A binder for this site on the UPF0122 protein AB8B22_01685 faces a mixed chemical problem. The target's helices expose leucines and aromatic rings among charged side chains, next to a polar loop, so covering the greasy surface also means accommodating groups that prefer water. All structures and binding effects described here are computed, not measured.

Target sequence: MNKLEKLEDFLRHSILFLYYGELFSKKQREYLELYFEENSSFSEIAKKYKITRQAVYDNIKRGIKQLDEYEEKLKIFEKEKELKNKLLFLKSNFTLENLEKIIKEFDYDENLE

Starting minibinder, 63 residues: MGREIALFQRSGDTRPLADFLRRNADAFLEFYNENVGDLTREELEAVLDQLDAEADAQEEAEQ

The two are predicted to dock like this:
């Protein structure tokens, strides 16, 4: 993974934590809050909880994997982003036809995945 | 500072995120380079400039 892709991945996980953070246990959520919301380093978190830096890393790594699994199954961020883009397009290009096309995307279609 | 990063991304306009990261670049890079990856300030600025360009292009297309 190149440097820019790694940065983008970190930023993506920070937003996934906003969507899915409440699905974690309180203890796991606390580690992820310090990491994603406070930007505490592994060393700082380790000092706070009096555990090793490796234990913090393992906790955060597991949390990140779970965030990816939640988004893979639920796709809340992807779908919200898609809806916002459609609404922005409609705001700039309003016709009843364009509105009806967007609404129709919520209709049942046996070929949708 | 991370909470602001997440909240700015949810808005769909990346320019507030880019502005925030520019104002806090030293602190962000200190955290990032210790825990996540390996990023120079020049590389960070390039990404932020790209995000601004993409947001500007999207806004222009919406008019």
């Amino acid at each position: 993974m190149n440097k820019l892709e790694k940065l983008e991945d970190f930023l993506r996980h920070s937003i996934l934590f906003l969507y899915y953070g409440e699905l974690f246990s309180k203890k796991q959520r606390e580690y992820l809050e310090l990491y994603f919301e406070e930007n505490s380093s592994f060393s700082e978190i380790a000092k706070k909880y009096k555990i090793t830096r490796q234990a913090v890393y393992d906790n955060i790594k597991r949390g990140i994997k779970q965030l990816d699994e939640y988004e893979e199954k639920l796709k809340i961020f992807e779908k919200e982003k898609e809806l916002k883009n459609k609404l922005l397009f409609l705001k700039s290009n309003f016709t009843l036809e364009n509105l009806e096309k967007i609404i129709k995307e919520f209709d049942y279609d046996e070929n949708l995945e | 500072m991370g909470r602001e990063i997440a909240l700015f991304q949810r808005s769909g306009d990346t320019r507030p995120l880019a502005d925030f990261l520019r104002r806090n670049a030293d602190a962000f890079l200190e955290f990032y380079n210790e825990n996540v990856g390996d990023l120079t300030r020049e590389e960070l600025e390039a990404v932020l400039d790209q995000l601004d360009a993409e947001a500007d292009a999207q806004e222009e297309a919406e008019q």

The binder's N-terminus lies against target E37 and N39, and its first helix meets target L11, I15 and L18. The second helix covers target L7, F10 and the N39 to S41 loop, while the third reaches target K3 and L4. Each mutant is compared with the template, meaning the best design so far. Residues belong to the binder unless marked as the target's.

## Mutant 1

Problem: Are M1N and G37D, written here as M1→N and G37→D, predicted to weaken or strengthen binding?

Solution: They weaken predicted binding greatly. In the template, these loop residues rest against target N39 (M1) and graze target K6 (G37). The mutant cannot be placed reliably on the target, so contacts cannot show which substitution is responsible. Neither is kept.

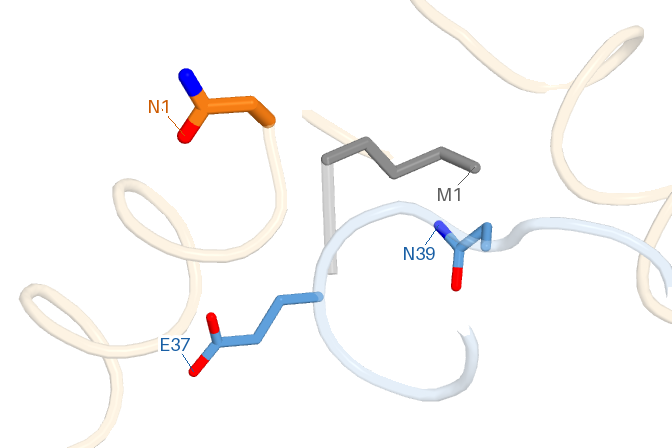
M1→N near target E37 and N39, with the old side chain gray, the new one orange and target residues blue. Only one of the repeated predictions is pictured each time, with dashes for its possible hydrogen bonds; some don't hold up in repeat predictions, and the text doesn't count them.

## Mutant 2

Problem: After E62→Q, does modelled binding go down?

Solution: No, it is predicted to go up, and this mutant becomes the template. E62, in helix 3, has no lasting target contact, and Q62 only brushes target L88, S92 and N93. Removing a negative charge may help, but such faint contacts explain little.

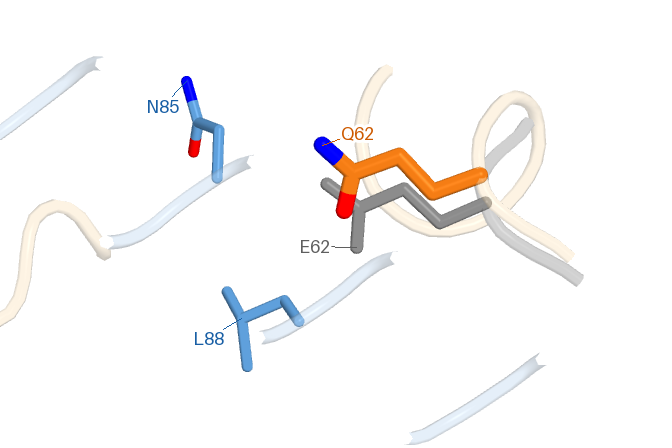
E62→Q near target N85 and L88, with the old binder laid onto the new pose.

## Mutant 3

Problem: In what direction, if any, does Q9→L move predicted binding?

Solution: Downward, so Q9 stays. Both side chains pack from helix 1 against target L11 and I15, but leucine cannot make glutamine's hydrogen bonds to target S14 and the target L11 backbone. R10 also leaves target L18, and L17 leaves target L11, although M1 and A6 gain contacts. A polar tip may suit this partly greasy spot better than pure hydrocarbon.

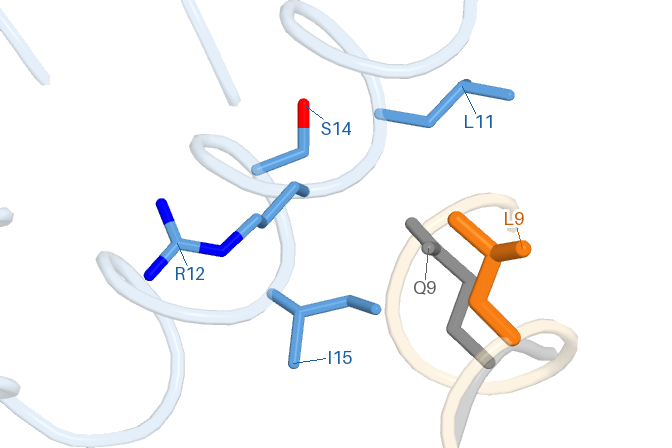
Q9→L beside target L11, R12, S14 and I15.

## Mutant 4

Problem: What is the expected effect of E34→R on binding?

Solution: It is expected to diminish binding and is dropped. This helix 2 position still touches target S41, but loses its hydrogen bond to target S43 and a backbone hydrogen bond with target R53. Packing by M1 and L7 also lapses. A positive charge plausibly sits less comfortably than a negative one near the target's arginine.

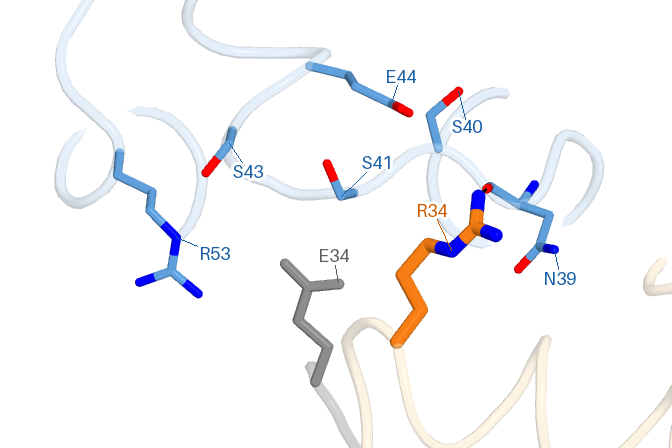
E34→R with target S41, S43, R53 and their neighbours.

## Mutant 5

Problem: Is a mutant with G2→N, R3→N and F28→M predicted to bind better than the template, worse, or the same?

Solution: Far worse, by prediction, and the template stands. Beforehand, G2 and R3 bond backbone to backbone with target E37, R3 adds a salt bridge to it, and F28 in helix 2 lies against target L7 and F10. Afterward, no dependable binding arrangement emerges. Losing the charge or the ring could matter, but the substitutions cannot be separated here.

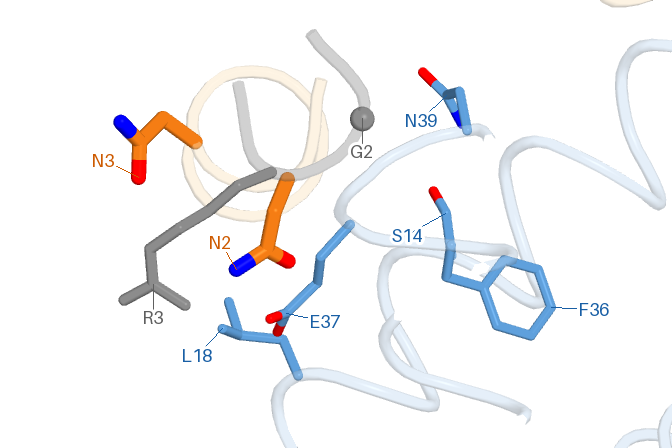
G2→N and R3→N near target F36, E37 and N39, with the mutant laid onto the earlier design's pose.

## Mutant 6

Problem: With G37→Y and E54→H, would you expect a stronger or weaker binder?

Solution: Weaker, in the model, so neither is kept. Y37 settles against target K3 and K6, where glycine hardly reaches, and H54 removes a helix 3 negative charge near target E8. Both look helpful locally, yet Q9 loses its hydrogen bonds and R10 its packing on target L18. Those distant losses may outweigh the gains.

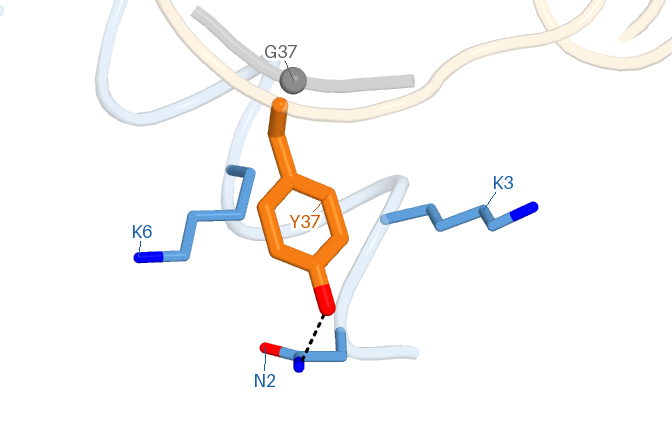
G37→Y beside target N2, K3 and K6.

## Mutant 7

Problem: Do P16→G and E30→K weaken or strengthen computed binding?

Solution: They strengthen predicted binding, and both enter the template. Neither helix 2 position holds a steady target contact before or after. Elsewhere, A6 gains packing on target S14 and R10 on target Y19, while Q9 loses its bond to target S14, and L17 and F28 each lose some packing. The helices may settle differently, but the contacts do not clearly explain the gain.

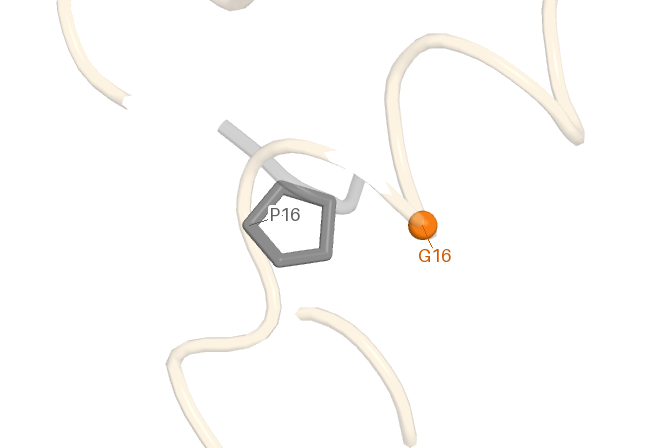
P16→G, with no target residue close enough to be drawn.

## Mutant 8

Problem: Does predicted binding fall after F31→W, A46→I and V47→Y?

Solution: No, it stays about level, and the template is unchanged. In helix 2, W31 keeps phenylalanine's packing on target F10, Y35 and N39 and adds hydrogen bonding to the backbone of target N39 and S40. In helix 3, I46 reaches target L4, and Y47 extends beyond target L7 to target E8 and L11. However, N35 stops packing on target F42, and A6 on target S14, so gains and losses may cancel.

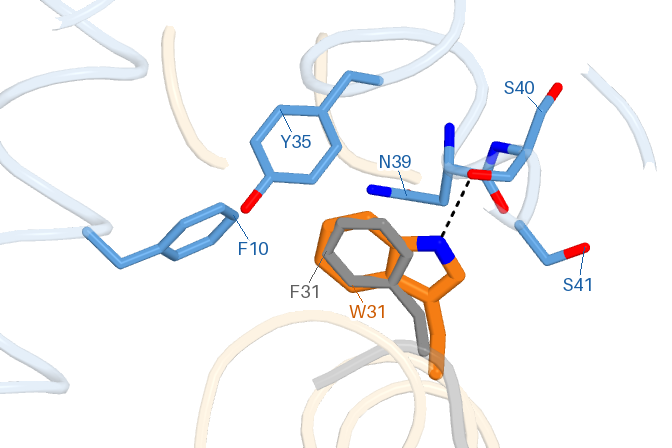
F31→W among target F10, Y35, N39, S40 and S41.

## Mutant 9

Problem: Which way, if at all, does G2→N alone shift modelled binding?

Solution: Downward, and G2 is retained. Asparagine adds packing on target F10, F36 and N39 and new hydrogen bonds to target Y35 and N39. Yet positions 2 and 3 both lose their backbone pairing with target E37. Glycine, small and flexible, probably permits a close backbone approach that the added contacts cannot replace.

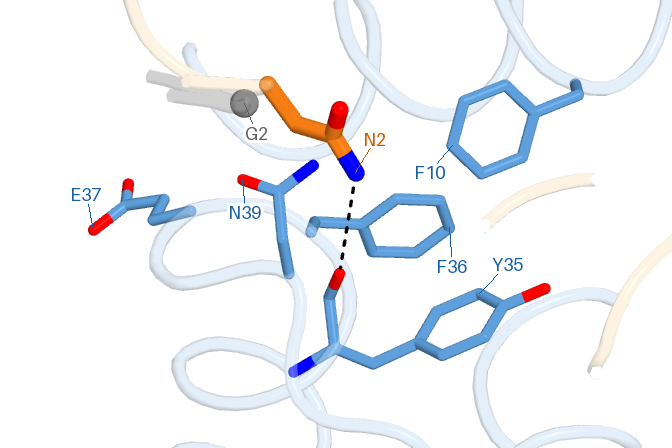
G2→N with target F10, Y35, F36, E37 and N39.

## Mutant 10

Problem: What effect on binding is expected from F31→W with Q50→R?

Solution: The pair is expected to reduce binding and is set aside. W31 again bonds to the target loop's backbone, and R50 in helix 3 forms a salt bridge with target E8, where glutamine has no stable contact. Meanwhile, R3 loses its backbone bond to target E37 and N35 its packing on target F42. These established contacts may be worth more than the new ones.

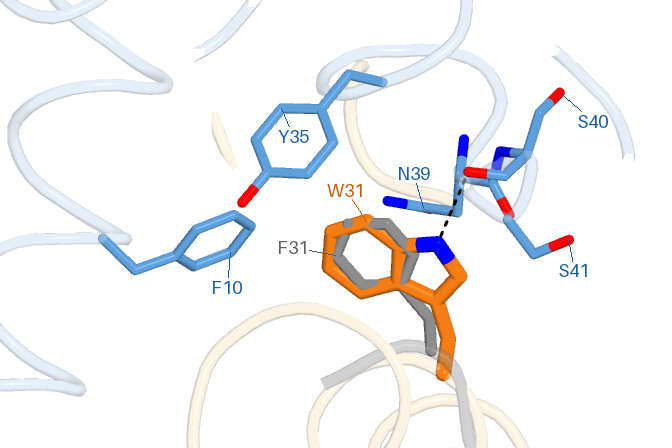
F31→W beside target F10, Y35 and the N39 to S41 loop.

## Mutant 11

Problem: With M1→N and A6→V, is predicted binding better, worse or the same?

Solution: Worse, so the template remains. Methionine's packing on target N39 gives way to glancing contacts with target E37, E38 and N39. In helix 1, V6 meets target S14 and L18 just as alanine does, but L7 slips off target L18 and R10 stops packing on target Y19. A looser terminus or crowding by the branched valine could be responsible.

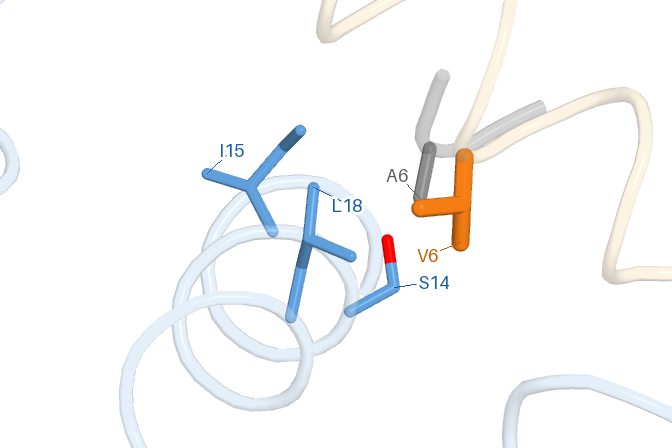
A6→V facing target S14, I15 and L18.

## Mutant 12

Problem: If R3→Y and N35→V are made, is the modelled binder stronger or weaker?

Solution: Much weaker, by prediction, and both are discarded. Y3 keeps the backbone bond to target E37 and reaches target L18, but cannot form arginine's salt bridge. V35, in helix 2, still packs against target S41 and F42 and adds target Y35, but lacks the amide that bonds to the target F42 backbone. Extra packing seems a poor exchange for these polar links, though each substitution's share is unknown.

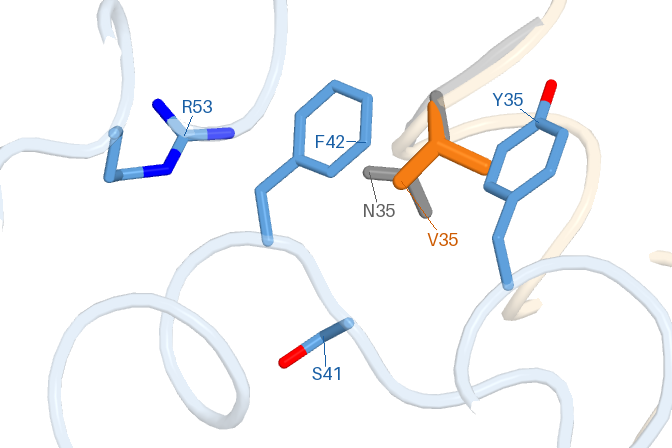
N35→V among target Y35, S41, F42 and R53.

## Mutant 13

Problem: Do Q9→L, F31→W and Q50→R together weaken or strengthen predicted binding?

Solution: They weaken it in the model, and the template holds. L9 covers target L11 and I15, as Q9 does in this template. W31 adds its bonds to the target loop, while R50 only skims target L4 and E8. N35 again loses packing on target F42, and E43 loses packing on target K3, which may contribute to the decline.

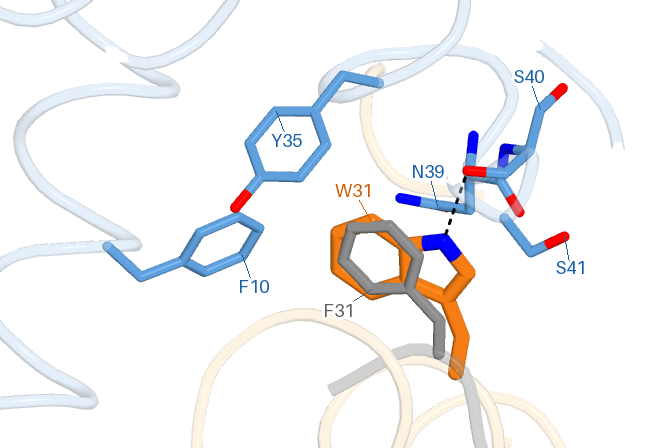
F31→W with target F10, Y35, N39, S40 and S41.

## Mutant 14

Problem: After G2→R, Q9→F and R10→V, does computed binding go down?

Solution: Yes, predicted binding drops sharply, and none is kept. In the template, G2 bonds to target E37 and N39, and Q9 rests on target L11 and I15. R10 lies along target L18 and Y19, hydrogen-bonds to the latter and pairs with target E80. The mutant has no trustworthy placement. Valine cannot supply arginine's reach or charge, and bulk at position 2 is already suspect, but both explanations are inferences.

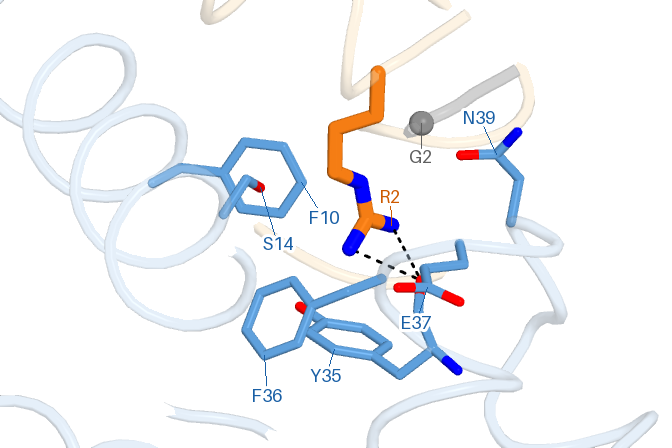
G2→R near target F10, Y35, F36, E37 and N39.

## Mutant 15

Problem: In what direction, if any, do L21→F, V47→Y and Q50→R move expected binding?

Solution: Upward, and all three join the template. F21 in helix 2 reaches target L11, which leucine does not steadily touch. Y47 spreads over target L4, L7, E8 and L11, where valine meets only target L7, and R50 forms a salt bridge with target E8. F28 also regains target F10. The larger rings plausibly cover the exposed leucines more fully while the existing polar links survive, though no single substitution can take the credit.

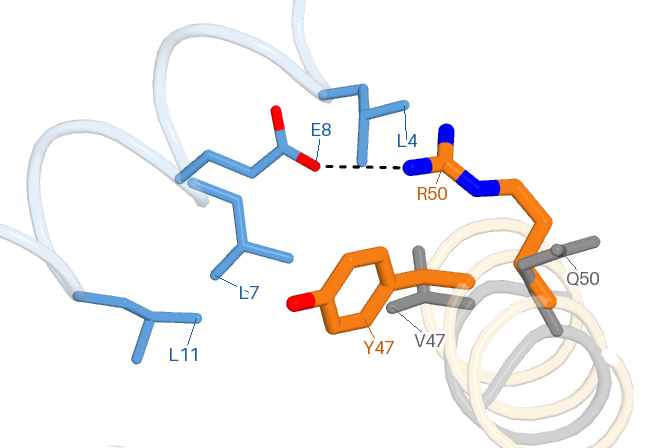
V47→Y and Q50→R facing target L4, L7, E8 and L11.

## Mutant 16

Problem: What is A46→I alone expected to do to binding?

Solution: It is expected to have essentially no effect, so A46 stays. Isoleucine gives this helix 3 position a new contact with target L4, while R10 loses its hydrogen bond to target Y19. The changes may offset each other, or both may matter little.

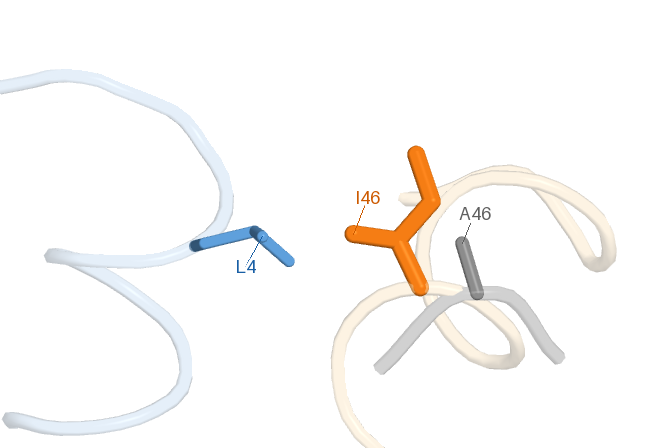
A46→I beside target L4.

## What this target wants

The best design overall is mutant 15, which carries P16→G, L21→F, E30→K, V47→Y, Q50→R and E62→Q and is predicted to bind far better than the start.

Final sequence: MGREIALFQRSGDTRGLADFFRRNADAFLKFYNENVGDLTREELEAYLDRLDAEADAQEEAQQ

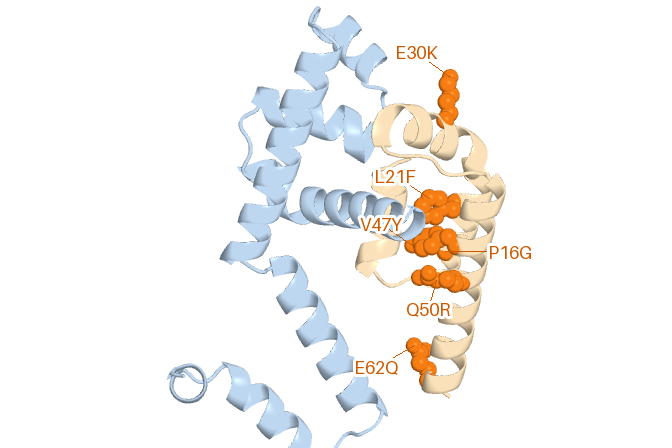
The whole final complex, with the target pale blue, the binder pale orange and side chains that differ from the start as orange spheres.

The predictions favor broad aromatic cover for target L4, L7, F10 and L11, supplied by F21, F28, F31, Y32 and Y47. Around that patch they favor complementary charges: R3 for target E37, R10 for target E80, R50 for target E8, and D38 and E43 for target K3. They also favor glycine at position 2, where the backbone pairs with target E37, and amides at positions 9 and 35, which bond to the backbone of target L11 and F42 respectively. G16, K30 and Q62 accompany predicted gains that direct contacts do not explain.

The clearest things to avoid are asparagine at position 2, leucine at 9 and arginine at 34, each of which lowers predicted binding alone. Replacing M1, R3, G37, R10 or N35 fares poorly too, but is tested only in combinations. The same caution applies to tryptophan at 31, which always coincides with lost N35 packing and never with a gain. Overall, the predictions favor added packing when it leaves the existing hydrogen bonds, salt bridges and neighbouring contacts in place.